# Mutating a minibinder against a *Cohaesibacter* Tat signal domain protein

The target is a Tat pathway signal sequence domain protein from *Cohaesibacter*, possibly just one domain of it.

Target sequence: MRTLIFSTVVSCLTLIQPALAQQGGSLDLELNNSVQHDGVCRLSFMVRNGLTVPVKDVGLEVVLLNKDGLAQDFMMLRTGELIKGKRRVRQFDLPDVSCGDIGEILINDVADCQGEGLSPANCLAVLSASSRTSIKLGL

Starting binder, 76 residues: NERRAEIRAEVLERAKEVLLENGYLPEGRSWQKIISAVMDKIDNASDEEVEAFLERFRAEGGDPSAQLAVLLEFRQ

Modelled complex:
């Protein structure tokens, strides 16, 4: 006697998805401005907490690539505390750099992501990058 | 100059901390250029200029963003 019972109860494994993917929203990083001051290029980044939970701190490693795609500089962008919807600007001065020689800026890593239910992995999954400048901000 | 060497050592150690607090990384080109330029300026500027810089730099202790601004101004 062969009776095949199809069990449709295989979906339990999908219930372990990261909480941030179920909440919706994003962490937003925007290259907001680049301004040349003689031999110094000043970069301004806007960070925004678009999540439904507070961020205690996020550490983003940011890499400057020249127009040949070669890494020139490494910076740690720390957000500090961001309540829901909060924005903050972070600036870096790059000595002996022309802003016009920057090819792309890369978010290389989420080194740290602190807050309730936050980890580097789930913060990376909801990270959004954009630029208001001619310099691309990539993931 | 023993005074100049003492200032150089103090500033070097604090400038590294200030750069880290402002998000510069030691493997980065900007870190290396800022440190080198500040140390070169300490080595070559007048006693009056170096002492005035040290007074301003110490006065901004506890405010890493303001201390960075003093370093960047001095290195010019």

The site lies mostly on two strand segments of the target, Gln72 to Met76 and the stretch around Asp93 and Pro95, which leads into a loop at Asp96. The binder meets it with a loop, the start of its second helix and part of its fourth.

All structures here are predicted, and each outcome comes from comparing computed interfaces, not from measurement. Mutated residues always belong to the binder. Each variant is made from the baseline, the best design so far.

## Isoleucine in place of Gly28, tyrosine in place of Arg29, phenylalanine in place of Leu72

Gly28, in the loop, grazes the target's Asp73 and Phe74. Arg29, in helix 2, rests on the target's Gln72 and hydrogen-bonds through its backbone to Asp73. Leu72, in helix 4, lies against the target's Asp93.

The variant ranks far worse, with no reliable placement on the target. Crowding is plausible, but any of the mutations could be responsible.

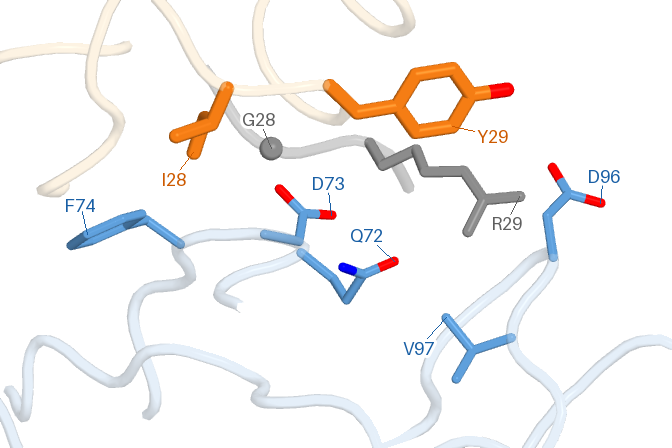
Tyrosine in place of Arg29 and isoleucine in place of Gly28 near the target's Gln72 to Phe74, with old side chains gray, new ones orange and target residues blue. These views use one predicted model apiece and draw its polar contacts as dashes; only those that persist from model to model count as bonds in the text.

## Tryptophan in place of Gly23, arginine in place of Tyr24, phenylalanine in place of Leu25

In the loop, Gly23 makes a backbone-to-backbone hydrogen bond with the target's Met76, Tyr24 bonds to the backbone of the target's Asp93, and Leu25 covers the target's Phe74, Met75 and Met76.

Predicted binding is much weaker, and the binder's position becomes uncertain. Glycine allows close approaches and unusual backbone angles, which tryptophan may prevent.

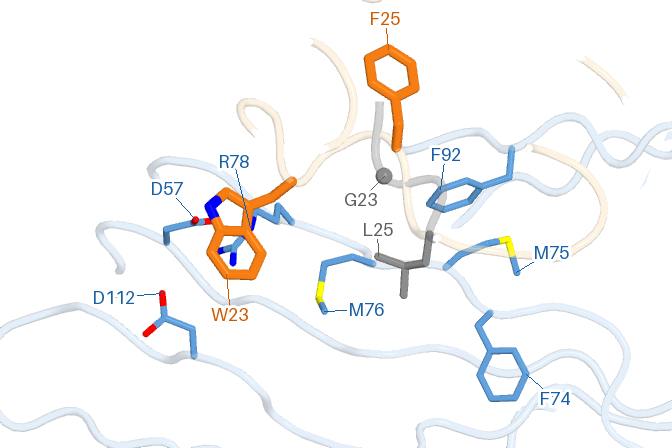
Phenylalanine in place of Leu25 and tryptophan in place of Gly23, overlaid on the baseline pose near the target's Phe74 to Met76.

## Arginine in place of Tyr24, lysine in place of Arg29, tyrosine in place of Ser30

Tyr24 reaches the target's Asp93, and Arg29 its Gln72 and Asp73. Ser30 bonds to the target's Asp73 through both backbone and side chain, and touches Pro95.

This combination ranks far worse and yields no dependable complex. A small hydroxyl side chain suits an aspartate nestled against a helix start, and tyrosine probably cannot reproduce that geometry, though its effect is not isolated.

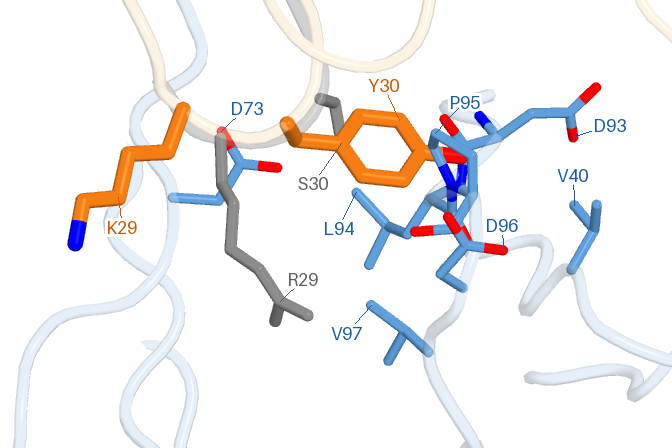
Tyrosine in place of Ser30 and lysine in place of Arg29, overlaid on the baseline pose near the target's Asp73, Pro95 and Asp96.

## Asparagine in place of Gly28, tyrosine in place of Arg29

Gly28 skims the target's Asp73 and Phe74, while Arg29 engages its Gln72 and Asp73.

Predicted binding weakens sharply, leaving no trustworthy pose. Asparagine often substitutes for glycine in turns, so suspicion leans toward the tyrosine, without clearing position 28.

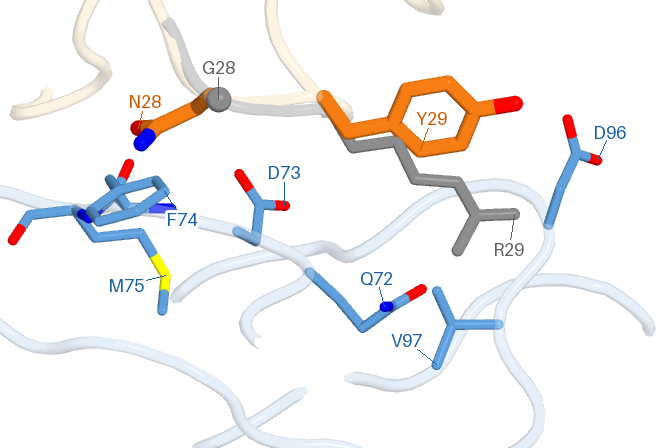
Tyrosine in place of Arg29 and asparagine in place of Gly28, overlaid on the baseline pose near the target's Gln72 to Phe74.

## Leucine in place of Arg29, alanine in place of Lys33

Arg29 sits by the target's Gln72 and Asp73. Lys33, a helical turn later, leans on the target's Pro95 and forms a salt bridge with Asp96.

The design ranks far worse and cannot be placed with confidence. Losing both positive charges beside the target's aspartates is a likely cause.

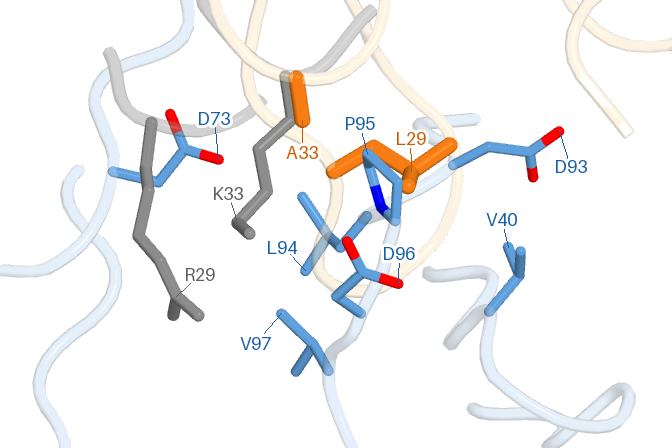
Leucine in place of Arg29 and alanine in place of Lys33, overlaid on the baseline pose near the target's Asp73, Pro95 and Asp96.

## Tryptophan in place of Leu25, glutamate in place of Arg29, alanine in place of Lys33

Leu25 covers the target's Phe74 to Met76, Arg29 meets its Gln72 and Asp73, and Lys33 pairs with its Asp96.

Predicted binding is far weaker, with no credible arrangement. The salt bridge is removed and glutamate may repel the acidic patch, so tryptophan cannot be judged separately.

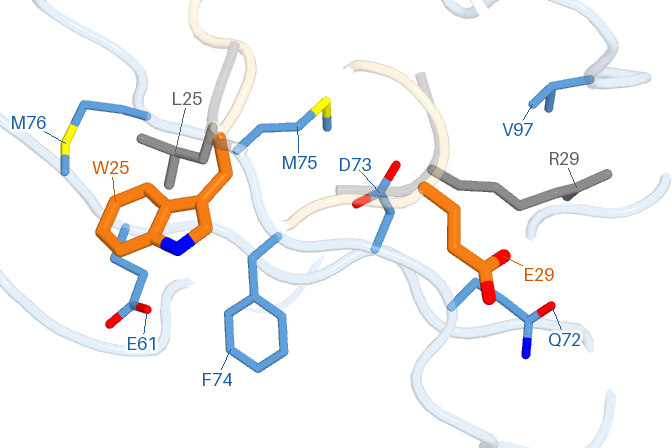
Tryptophan in place of Leu25 and glutamate in place of Arg29, near the target's Glu61 and Gln72 to Met76.

## Alanine in place of Leu25, aspartate in place of Glu27

Both loop residues lie on the target's Phe74, and Leu25 also reaches its Met75 and Met76.

The variant ranks much worse, its docking unresolved. Both replacements are shorter and probably leave this hydrophobic surface poorly covered.

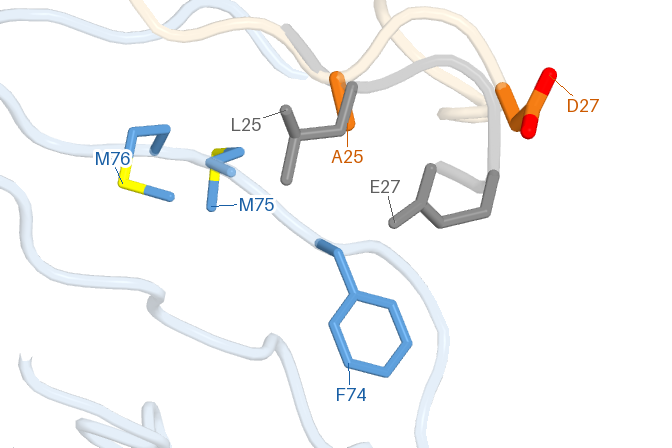
Alanine in place of Leu25 and aspartate in place of Glu27, beside the target's Phe74 to Met76.

## Phenylalanine in place of both Leu25 and Arg29

Leu25 occupies the target's Phe74 to Met76 patch, and Arg29 adjoins its Gln72 and Asp73.

Predicted binding falls steeply, and no firm pose emerges. An uncharged ring may be a poor substitute for arginine beside an aspartate, though this pair alone cannot show that.

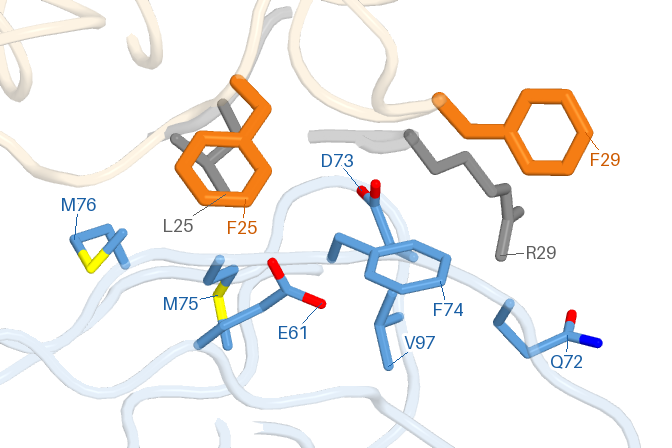
Phenylalanine in place of Leu25 and Arg29, near the target's Glu61 and Gln72 to Met76.

## Phenylalanine in place of Leu25, methionine in place of Arg75

Leu25 lies across the target's Phe74 to Met76. Arg75, in helix 4, only brushes the target's Val40 and Pro95.

The variant ranks about the same, and the baseline stays. Phe25 keeps leucine's contacts and adds the target's Glu61, while the binder's new methionine settles on Pro95. Arg29 gains packing against the target's Asp73 and hydrogen bonds to the backbone of Pro95 and Asp96. Since phenylalanine can fit at 25, the earlier losses involving it probably arose from the accompanying mutations.

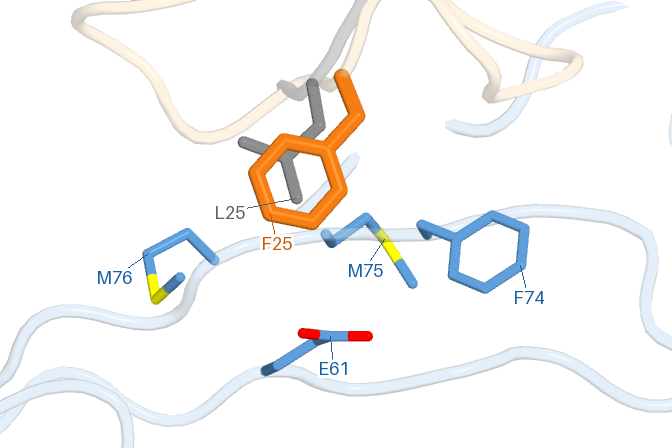
Phenylalanine in place of Leu25, with the target's Glu61 and Phe74 to Met76.

## Methionine in place of Leu25, isoleucine in place of Arg75

Again, Leu25 covers the target's Phe74 to Met76, and Arg75 grazes its Val40 and Pro95.

Predicted binding is stronger, and both mutations enter the baseline. Met25 contacts the target's Glu61, Phe74 and Met75, but not Met76. Ile75 has no consistent partner, and Ser30 stops packing against the target's Pro95. Flexible methionine may fit the patch better, but the credit belongs to the pair.

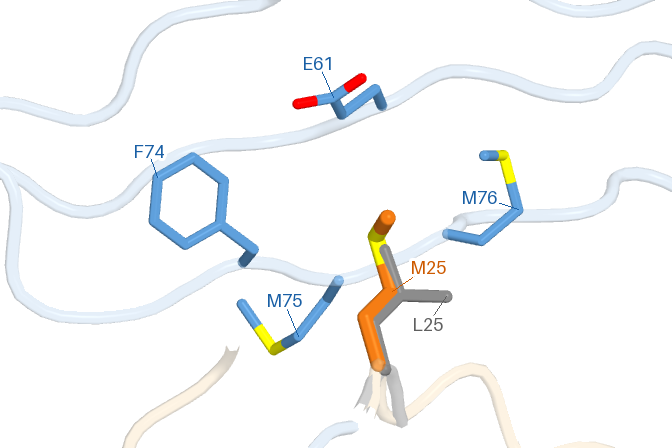
Methionine in place of Leu25, with the target's Glu61 and Phe74 to Met76.

## Lysine in place of Leu68, isoleucine in place of Leu72

In helix 4, Leu68 has no lasting target contact, while Leu72 touches the target's Asp93.

This variant ranks far worse, with no convincing pose. Leu68 may support the binder's own fold, a role a charged lysine would fill poorly.

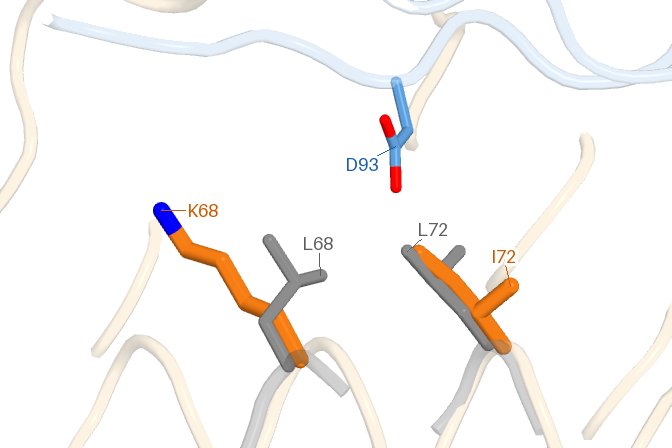
Isoleucine in place of Leu72 and lysine in place of Leu68, overlaid on the baseline pose near the target's Asp93.

## Glutamate in place of Leu12, lysine in place of Leu68, isoleucine in place of Val70

Neither Leu12, in helix 1, nor the two helix 4 residues regularly touch the target.

Predicted binding is much weaker and the placement unreliable. Target contacts do not explain this; charges replacing leucines might disturb packing between the binder's helices.

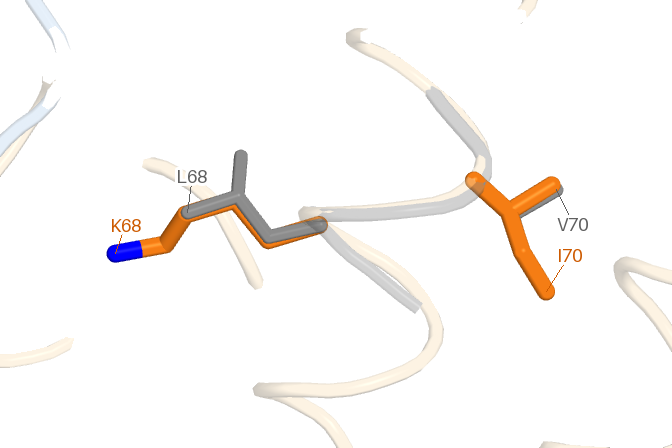
Lysine in place of Leu68 and isoleucine in place of Val70, overlaid on the baseline pose with no target residue close enough to draw.

## Glutamine in place of Glu27, isoleucine in place of both Val70 and Leu72

Glu27 rests on the target's Phe74 and Leu72 on its Asp93, while Val70 has no regular partner.

The variant ranks better and becomes the baseline, carrying all three mutations forward. Gln27 stays on Phe74, Ile70 remains out of contact, and Ile72 only grazes Asp93. Contacts hardly explain the gain, though glutamine keeps glutamate's reach while shedding a negative charge near an acidic surface. Both isoleucines appeared earlier alongside Lys68, which now looks the likelier cause of those losses.

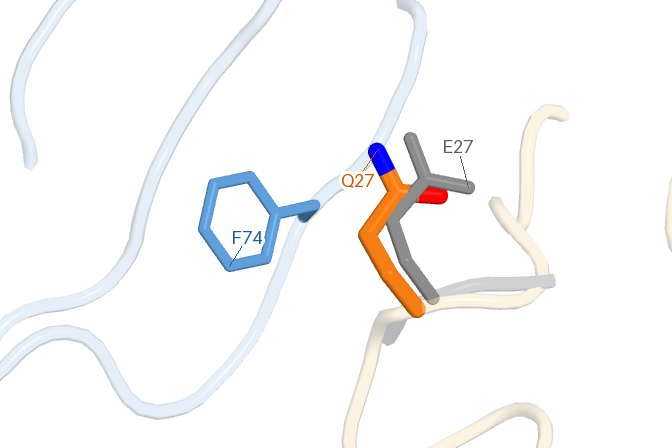
Glutamine in place of Glu27, beside the target's Phe74.

## Alanine in place of Glu60, lysine in place of Leu68

Neither Glu60, in helix 3, nor Leu68 holds a steady contact with the target.

Predicted binding is far weaker, without a well-defined pose. The recurring Lys68 again suggests an indirect effect through the fold.

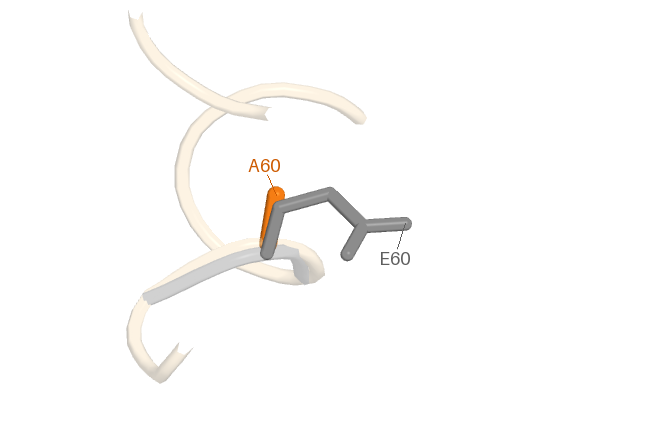
Alanine in place of Glu60, overlaid on the baseline pose with no target residue close enough to draw.

## Leucine in place of both Gly23 and Lys33

Gly23 pairs its backbone with the target's Met76, and Lys33 lies against the target's Asp96 in a salt bridge.

The design ranks much worse and has no assured position. Leucine cannot form the salt bridge and may also crowd the loop; either could be enough.

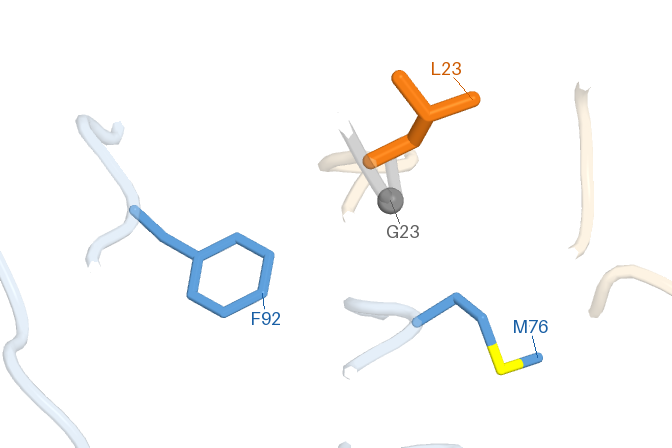
Leucine in place of Gly23, near the target's Met76 and Phe92.

## Glutamate in place of Leu20, alanine in place of Glu60

Leu20, in helix 1, and Glu60 both lack consistent target contacts.

Predicted binding is essentially unchanged, so the baseline stands. Neither new residue engages the target. Alanine appears tolerated at 60, which further implicates Lys68 in their earlier pairing.

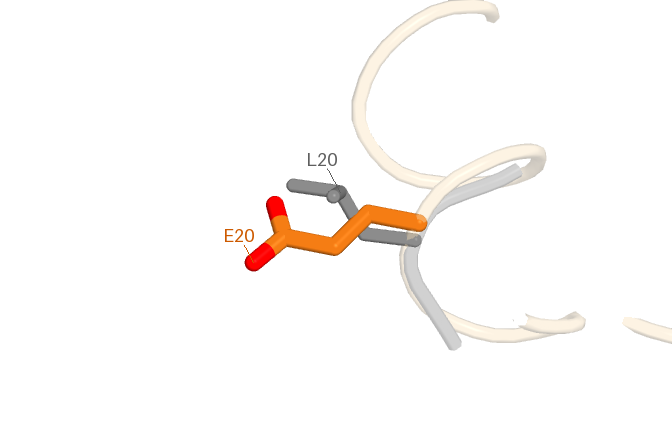
Glutamate in place of Leu20, with no target residue close enough to draw.

## Isoleucine in place of Gly23, tryptophan in place of Ile75

Gly23 bonds to the backbone of the target's Met76, and in this baseline Ile75 lightly touches the target's Pro95.

The variant ranks far worse, with no dependable docking. Every replacement of Gly23 has accompanied such a loss, suggesting little room there, although tryptophan's bulk may contribute.

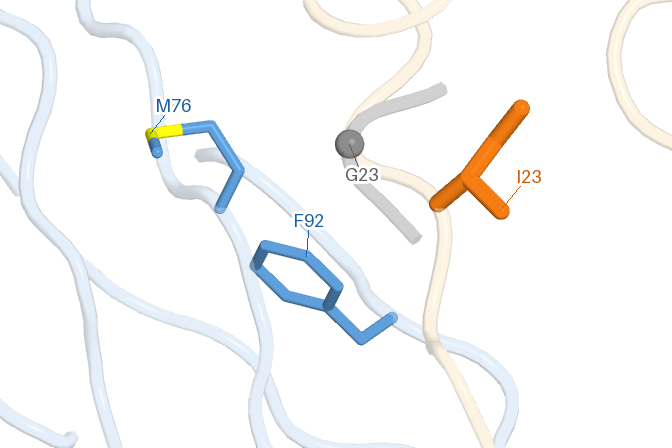
Isoleucine in place of Gly23, near the target's Met76 and Phe92.

## Tryptophan in place of Tyr24, methionine in place of Arg29

Tyr24 now rests on the target's Phe92 as well as bonding to the Asp93 backbone. Arg29 bonds through its backbone to the target's Gln72 and Asp73, and through its side chain to the Asp96 backbone.

Predicted binding is much weaker, and the pose is uncertain. Losing tyrosine's hydroxyl and arginine's guanidinium probably removes hydrogen bonds that orient the binder.

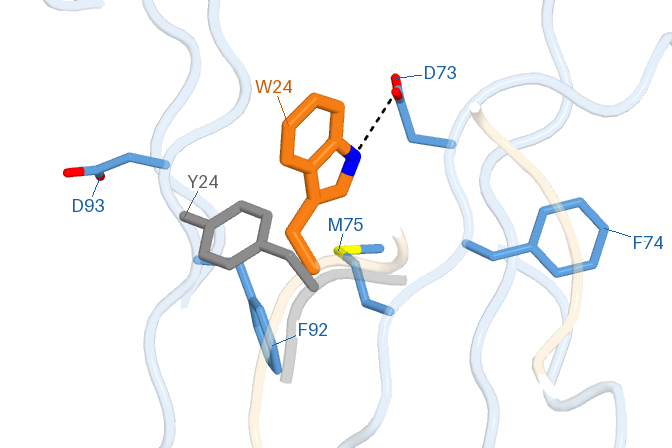
Tryptophan in place of Tyr24, near the target's Phe74, Phe92 and Asp93.

## The resulting design and what the target wants

The best design carries Met25, Gln27, Ile70, Ile72 and Ile75. It ranks far better than the start, with a confidently predicted interface.

Final sequence: NERRAEIRAEVLERAKEVLLENGYMPQGRSWQKIISAVMDKIDNASDEEVEAFLERFRAEGGDPSAQLAILIEFIQ

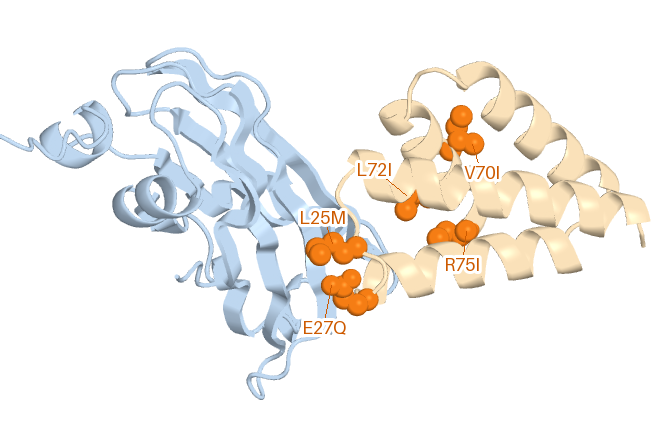
The whole final complex, with the target pale blue, the binder pale orange and side chains that differ from the start as orange spheres.

The predictions favor a loop that pairs with the target's strand, bonding backbone to backbone from Gly23 to Met76 and from Met25 to Phe74. They favor glycine at 23 and tyrosine at 24, whose ring meets the target's Phe92 and whose hydroxyl reaches the Asp93 backbone. Position 25 suits a sizeable hydrophobic side chain, with methionine in the best design, and 27 suits one long enough to lie on the target's Phe74, such as glutamine.

In helix 2, the predictions favor Arg29 and a small, hydrogen-bonding Ser30 by the target's Asp73, Lys33 to pair with its Asp96, and hydrophobic Ile34 against its Pro95.

They disfavor bulk at 23, shortening 25 and 27 together, replacing Arg29 or Lys33, and lysine at 68, even though that position has no steady target contact. Changes to Gly28 also came only with losses. Because every variant combines mutations, these preferences remain inferences from recurring patterns.